The target is a Uma2 family endonuclease from Cyanobacteriota.

Target sequence: MRAARLRRSPRYFGELVPDLVVEIKSQSDRIKPIVKKINKFIQLGAQVGILIDPDEETVTVYRPEGELIVLENEDILTIPELFPGWELPIYELWPPIFTEAETQA

Starting nanobody, numbered sequentially along the chain: QVQLVESGGGLVQAGGSLRLSCTASGRTDDINTMAWFRQAPGKEREFLATVYVLFDGTYYMDSVKGRFTISRDKGKNTVYLQMDSLKPEDTAVYYCTATLIFSRGAPYWGQGTQVTVSS

Predicted complex (target, then binder):
């Protein structure tokens, strides 16, 4: 499985395309540059791109076929191309909500 | 919301050419990709090619690479599929699709245009 291939190596970046690209959108990020980056990796050979948007509580899956799948809290993320049998329920991605009583305990 | 209208389908002899068009209307500023699929009778839908609107890159499946060319006219929100060296096996309904930049935008599909290639 190629998911652990290269995290950061400037000399080798142009020679290798990761199989999976994951981007997390912060509140200050503009969405178009992030989507453009994901699209470029897919065009160059990445099998799957993932955009995690904590503010909207969504995960968007990008594949070479141009289909776009938007997953919400009731959905389950799967990436069978890379991780057969692996599942991630979307609601598990977000930090737990704490009340002041729970936080002070 | 985005509406997609395909045109340019028809009957053509093997070895011939056709150019399909797909015009997008509505909220076209939010388009991320525009793509072509086809579906022959009794077969599953087949992805063919896409254009990445944000940087005008293209991607082709090997089955059509070299024979089909996808392109876009930015001013008209129109994508084309130039189909050359057509074979009877290319007979299908051809569909245009679009995806949006925003995570809640569902893929949009046109109604399709019939292409028939005779021997």
């Amino acid at each position: 499985m190629r998911a652990a291939r290269l995290r950061r190596s400037p000399r080798y970046f142009g020679e290798l395309v990761p199989d999976l690209v994951v981007e997390i959108k912060s509140q200050s990020d503009r969405i178009k540059p992030i989507v453009k980056k994901i699209n470029k990796f897919i065009q160059l050979g990445a099998q799957v791109g993932i955009l995690i948007d904590p503010d909207e509580e969504t995960v968007t899956v990008y594949r070479p076929e141009g289909e776009l799948i938007v997953l919400e809290n009731e959905d389950i993320l799967t990436i069978p191309e890379l991780f057969p049998g692996w599942e991630l329920p979307i609601y598990e991605l977000w930090p737990p909500i704490f009340t002041e009583a729970e936080t002070q305990a | 919301q985005v509406q997609l209208v395909e045109s340019g389908g028809g009957l053509v002899q093997a070895g011939g050419s056709l150019r399909l068009s797909c015009t997008a209307s509505g909220r076209t500023d939010d388009i991320n990709t525009m793509a072509w699929f086809r579906q022959a009778p009794g077969k599953e839908r087949e992805f063919l090619a896409t254009v990445y609107v944000l940087f005008d890159g293209t991607y082709y499946m090997d089955s059509v690479k070299g024979r089909f060319t996808i392109s876009r006219d930015k001013g008209k929100n129109t994508v084309y599929l130039q189909m050359d060296s057509l074979k009877p096996e290319d007979t299908a309904v051809y569909y245009c699709t679009a995806t949006l930049i925003f995570s809640r935008g569902a893929p949009y599909w046109g109604q399709g245009t019939q292409v028939t290639v005779s021997s």

All structures and effects on binding here are a model's predictions, not measurements.

## Candidate 1

The first mutation, p.Pro107Phe, replaced a CDR3 proline that grazed the target's Leu68. Bearing it, the binder was predicted to bind far less strongly. No reliable pose emerged; perhaps the ring was too bulky here.

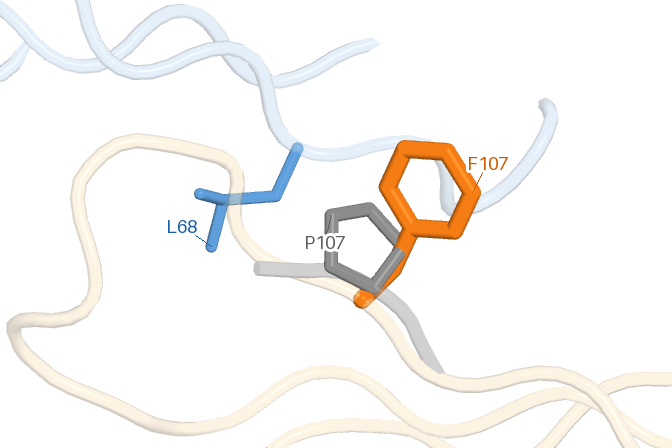
p.Pro107Phe overlaid on the earlier pose near target Leu68, with the old side chain gray, the new orange and the target blue. Dashes in these pictures mark polar contacts in a single prediction; a bond that most other predictions lack is treated as absent in the text.

## Candidate 2

In CDR2, p.Leu54Ile altered a leucine resting on target Val35 and Lys36. The modelled interaction was greatly weakened, with no convincing placement. Isoleucine is similarly hydrophobic but branches nearer the backbone, so shape probably mattered against this helix.

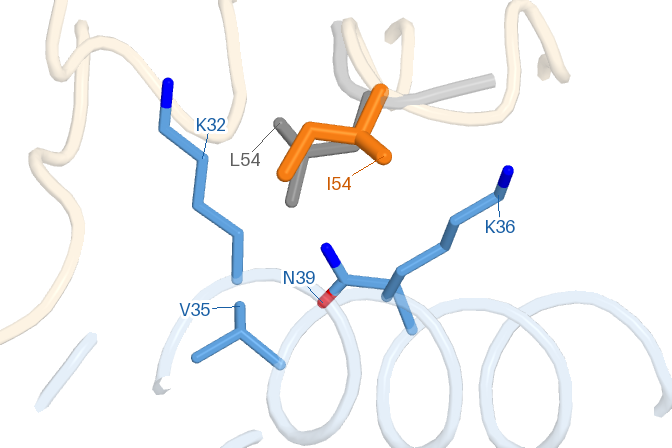
p.Leu54Ile overlaid on the earlier pose, near target Val35 and Lys36.

## Candidate 3

Next came p.Tyr52Leu + p.Leu54Arg + p.Tyr59Ser + p.Gly105Trp. On the target, Tyr52 had met Asn39 and Gln43, Leu54 had met Val35 and Lys36, Tyr59 had covered Pro64, and Gly105 had brushed Leu68. The set was predicted to weaken binding severely, leaving the pose uncertain. Losing two aromatics and putting arginine beside lysine could each have hurt.

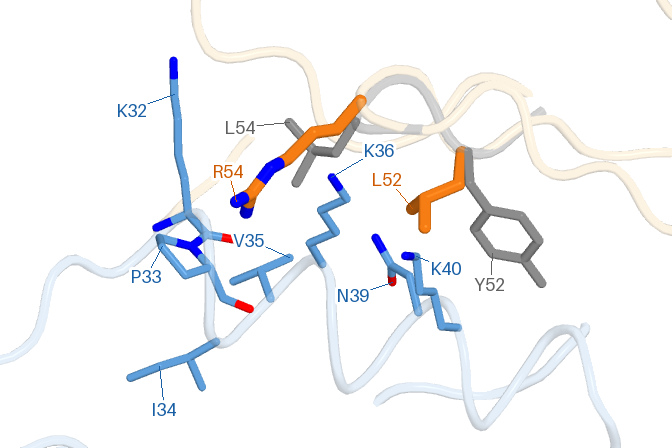
p.Leu54Arg and p.Tyr52Leu overlaid on the earlier pose, near target Val35, Lys36 and Asn39.

## Candidate 4

With p.Ile101Pro, CDR3 exchanged an isoleucine lying against target Ile31, Lys32 and Val35. This binder was expected to bind much less strongly and found no dependable pose. Proline may have distorted the loop while covering less of that largely nonpolar patch.

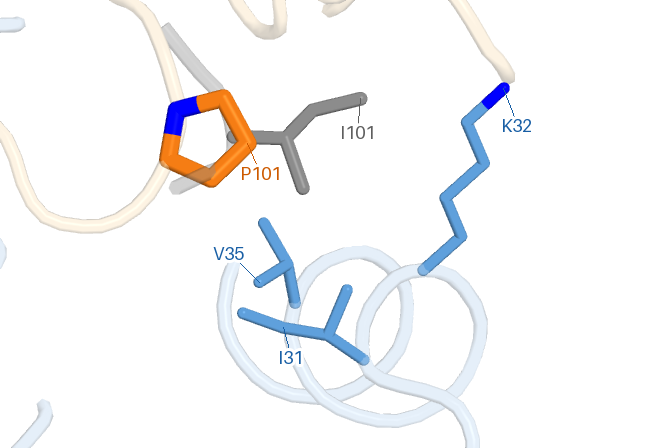
p.Ile101Pro overlaid on the earlier pose, beside target Ile31, Lys32 and Val35.

## Candidate 5

The mutation p.Tyr52Phe removed the hydroxyl from the ring contacting target Asn39 and Gln43. The predicted interaction was strengthened, and this became the incumbent. Phe52 kept both contacts and added target Ile42, suggesting that a nonpolar ring tip settled more comfortably there.

Elsewhere, binder Thr50 gained a hydrogen bond to the target's Pro64 backbone, and binder Arg104 reached target Val70. Binder Thr99 shifted from target Leu68 to Gly66, while binder Ile101 lost target Val35.

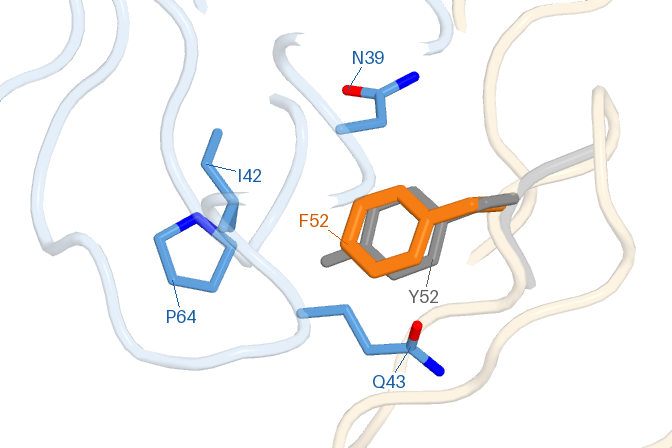
p.Tyr52Phe among target Asn39, Ile42, Gln43 and Pro64.

## Candidate 6

CDR3 received p.Thr99Ser + p.Phe102Asp + p.Ser103Gly + p.Pro107Gly. Thr99 had touched target Gly66, Phe102 had lain on target Ile31, Ser103 had skimmed target Val70, and Pro107 had no steady partner. Together they were predicted to strengthen binding, and all were carried forward.

Ser99 hydrogen-bonded to the target's Gly66 backbone and packed against its Leu68. Asp102 and Gly103 made only glancing contacts, and Gly107 none that persisted. Binder Arg104 lost target Val70 and a salt bridge to target Glu72. The new hydrogen bond is a plausible contributor, but was not isolated.

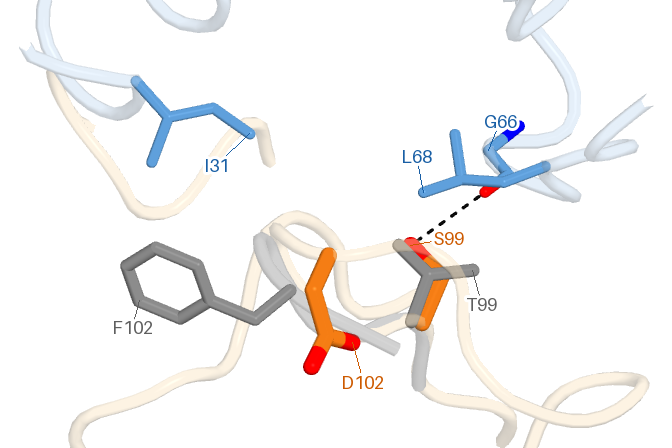
p.Thr99Ser and p.Phe102Asp near target Ile31, Gly66 and Leu68.

## Candidate 7

Two reversions, p.Phe52Tyr + p.Gly103Ser, changed the ring on target Asn39, Ile42 and Gln43 and the glycine grazing target Leu68 and Val70. Bearing them, the binder was predicted to bind less strongly than the incumbent. Ser103 kept the same faint contacts, whereas Tyr52 lost Ile42, casting suspicion on the tyrosine's hydroxyl.

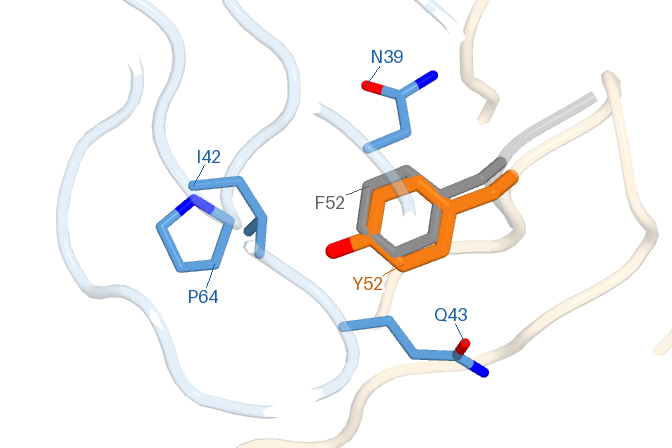
p.Phe52Tyr beside target Asn39, Ile42, Gln43 and Pro64.

## Candidate 8

Here p.Gly103Ser was tried alone, at the position skirting target Leu68 and Val70. The modelled interaction was essentially preserved, and the incumbent stayed. The contacts remained marginal, so the preceding loss most likely came from Tyr52.

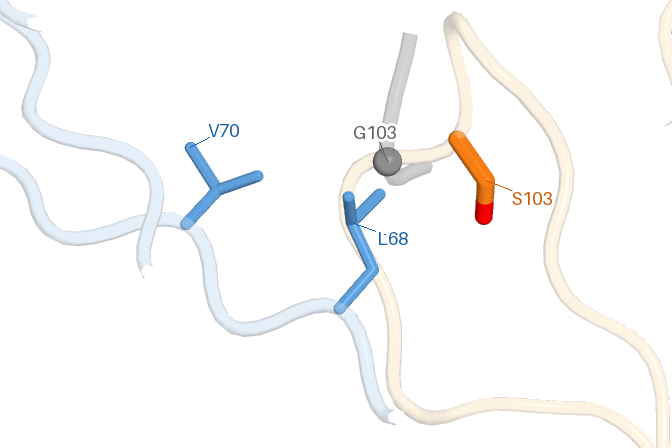
p.Gly103Ser near target Leu68 and Val70.

## Candidate 9

In p.Thr33Ile + p.Gly57Phe, the CDR1 threonine had sat on target Gly66 and the CDR2 glycine had brushed target Gln43. The pair was predicted to weaken binding sharply, with no trustworthy pose. Both added bulk close to the target, and either might have prevented a snug approach.

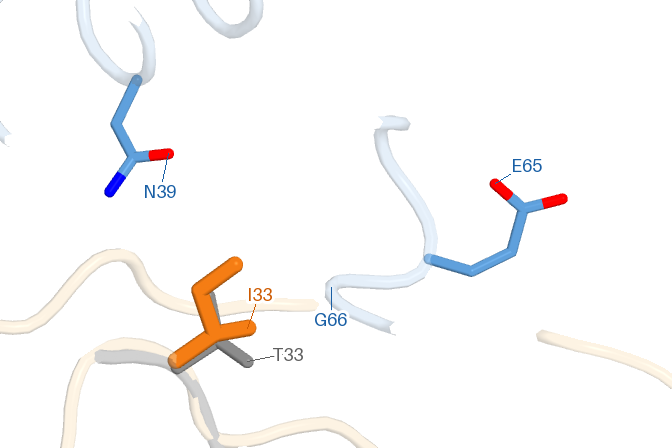
p.Thr33Ile overlaid on the earlier pose, near target Asn39, Glu65 and Gly66.

## Candidate 10

The pair p.Asn32Asp + p.Asp102Gly changed a CDR1 hydrogen-bond partner of target Asn39 and a residue just reaching target Val70. This binder was expected to bind with about unchanged strength and was not retained. Asp32, similar in shape to asparagine, kept the hydrogen bond, and Gly102 grazed target Ile31. Binder Arg104 regained its salt bridge to target Glu72 without evident net benefit.

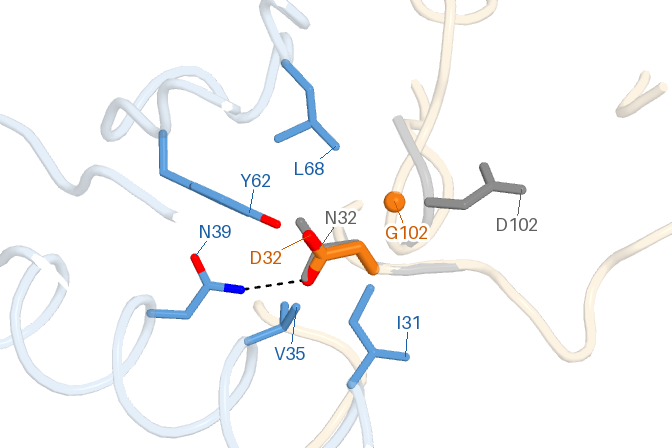
p.Asn32Asp and p.Asp102Gly near target Ile31, Val35, Asn39 and Leu68.

## Candidate 11

For p.Gly103Ser + p.Gly107Ala, the first glycine had lightly touched target Leu68 and Val70, while the second lacked a stable contact. The predicted interaction was largely preserved, and the incumbent remained. Ser103 stayed peripheral and Ala107 met target Glu67, so a methyl apparently fitted at 107 but added little.

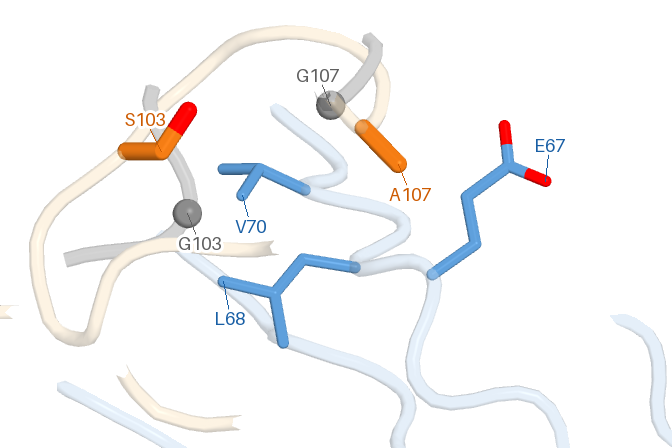
p.Gly103Ser and p.Gly107Ala beside target Glu67, Leu68 and Val70.

## Candidate 12

This candidate combined p.Asn32Leu + p.Ile101Pro + p.Gly103Ser + p.Arg104Ser. On the target, Asn32 had bonded to Asn39, Ile101 had contacted Ile31 and Lys32, Gly103 had skimmed Leu68 and Val70, and Arg104 had no lasting partner. The combination was predicted to weaken binding greatly.

The binder moved to a different pose, with Leu32 on target Leu88 and Glu92 and the other three faintly touching that glutamate. Leucine cannot make the side-chain hydrogen bond, and Pro101 had already fared badly alone, so both were suspects.

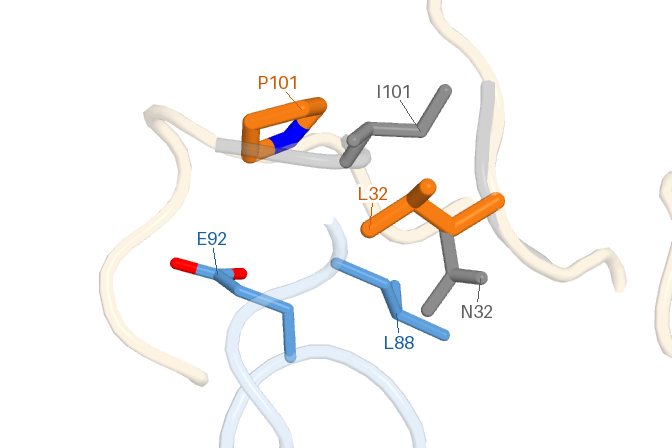
p.Asn32Leu and p.Ile101Pro near target Leu88 and Glu92, with the old binder laid onto the new pose.

## Candidate 13

The mutations were p.Phe52Asp + p.Gly57Ser + p.Tyr59Arg + p.Ser99Thr. On the target, Phe52 had covered Asn39, Ile42 and Gln43, Gly57 had grazed Gln43, Tyr59 had rested on Pro64, and Ser99 had engaged Gly66 and Leu68. Bearing all four, the binder was predicted to bind far less strongly and could not be placed reliably. Replacing two packing aromatics with charges seems the likeliest cause, though neither was tested alone.

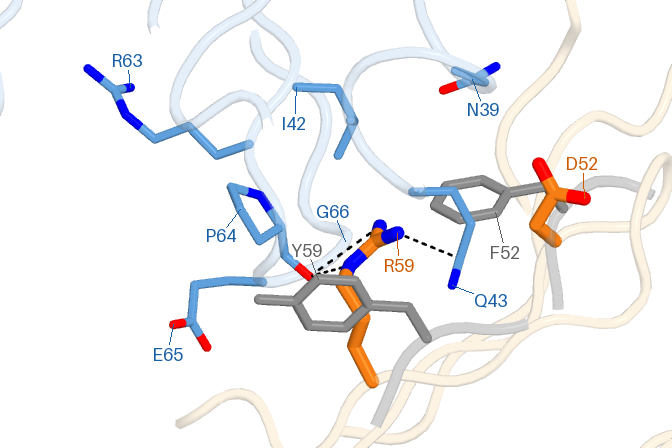
p.Tyr59Arg and p.Phe52Asp near target Asn39, Ile42, Gln43 and Pro64.

## Candidate 14

With p.Asn32Tyr, a ring replaced the amide bonded to target Asn39. The computed interaction was much weakened, and no credible pose remained. Given that aspartate had been tolerated, this position probably needs a short polar group.

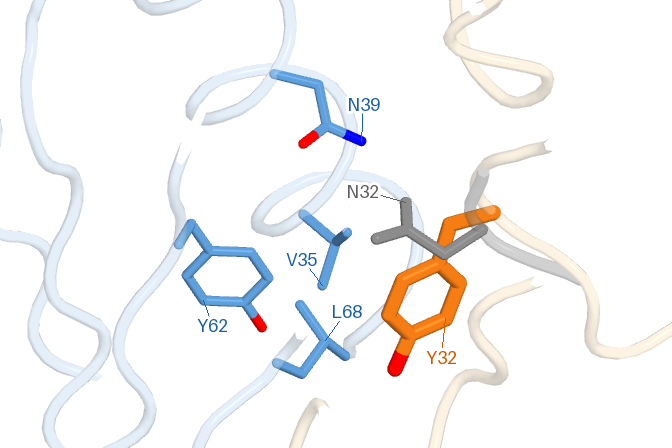
p.Asn32Tyr overlaid on the earlier pose, among target Val35, Asn39, Tyr62 and Leu68.

## Candidate 15

The pair p.Thr33Ala + p.Ile101Val trimmed one side chain on target Gly66 and another on target Ile31 and Lys32. It was predicted to strengthen binding and became the incumbent.

Ala33 still met Gly66, while Val101 kept both partners and recovered target Val35. Binder Asp30 gained a salt bridge to target Lys32, and binder Asn32 a hydrogen bond to the Gly66 backbone. Smaller side chains may have let the loops seat closer, although their separate contributions are unknown.

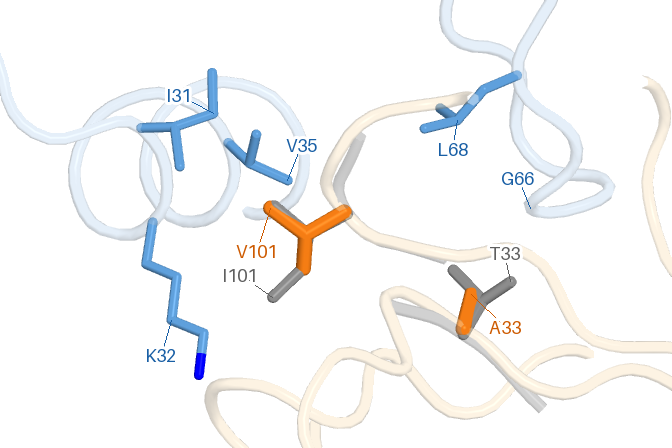
p.Ile101Val and p.Thr33Ala near target Ile31, Lys32, Val35 and Gly66.

## Candidate 16

In p.Ala33Leu + p.Leu54Met + p.Ser99Asp + p.Gly103Ser, Ala33 and Ser99 had both engaged target Gly66, Leu54 had lain along target Lys32, Val35 and Lys36, and Gly103 had brushed target Leu68 and Val70. This binder was expected to bind much less strongly, and its pose was unresolved. Ser103 had been neutral earlier, so crowding at 33, altered shape at 54 or a negative charge against the target's acidic loop seemed likelier explanations.

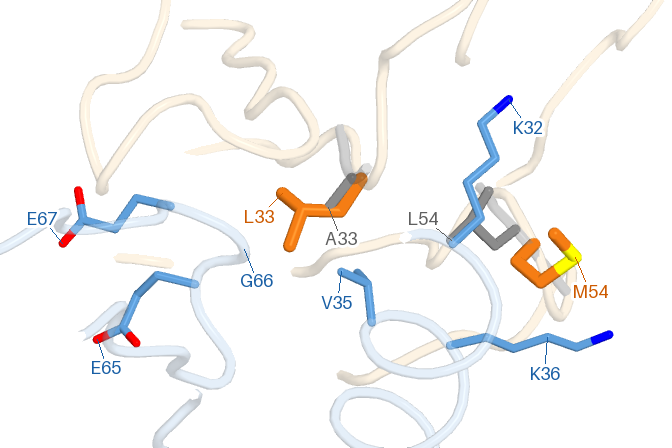
p.Leu54Met and p.Ala33Leu overlaid on the earlier pose, near target Val35, Lys36 and Gly66.

## The resulting design

Candidate 15 was the best overall, with a confidently modelled interface and far better predicted binding than the start. It carried p.Thr33Ala + p.Tyr52Phe + p.Thr99Ser + p.Ile101Val + p.Phe102Asp + p.Ser103Gly + p.Pro107Gly.

Final sequence: QVQLVESGGGLVQAGGSLRLSCTASGRTDDINAMAWFRQAPGKEREFLATVFVLFDGTYYMDSVKGRFTISRDKGKNTVYLQMDSLKPEDTAVYYCTASLVDGRGAGYWGQGTQVTVSS

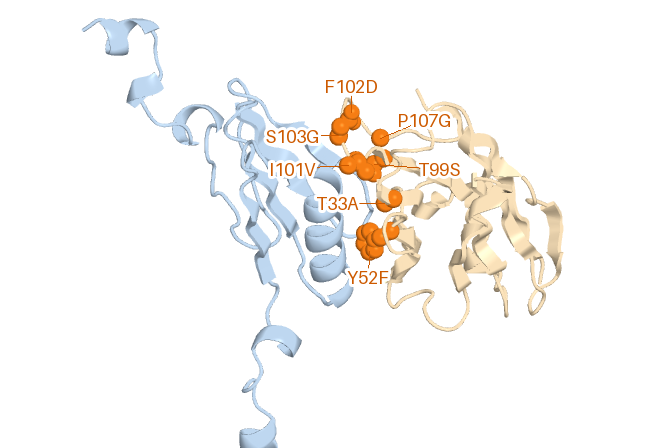
The whole final complex, with the target pale blue, the binder pale orange and side chains differing from the start as orange spheres.

Against the target's helical stretch from Ile31 to Gln43, the predictions favor closely fitted hydrophobic side chains: phenylalanine rather than tyrosine at binder position 52, leucine at 54 and valine at 101, with the untested Phe55 alongside. They also favor a short polar residue at binder 32 for target Asn39, while binder Asp30 pairs with target Lys32.

At the target's Pro64–Gly66 loop, they favor small residues, binder Ala33 and Ser99, with backbone hydrogen bonds made by binder Asn32, Thr50 and Ser99 and aromatic cover from binder Phe37, Phe47 and Tyr59. Binder positions 102, 103 and 107 appear to tolerate small alternatives. The predictions argue against isoleucine at 54, proline at 101 and large rings at 32 or 107 and, less certainly because those mutations came in groups, against bulk at 33 or 57 and charges in place of the packing residues.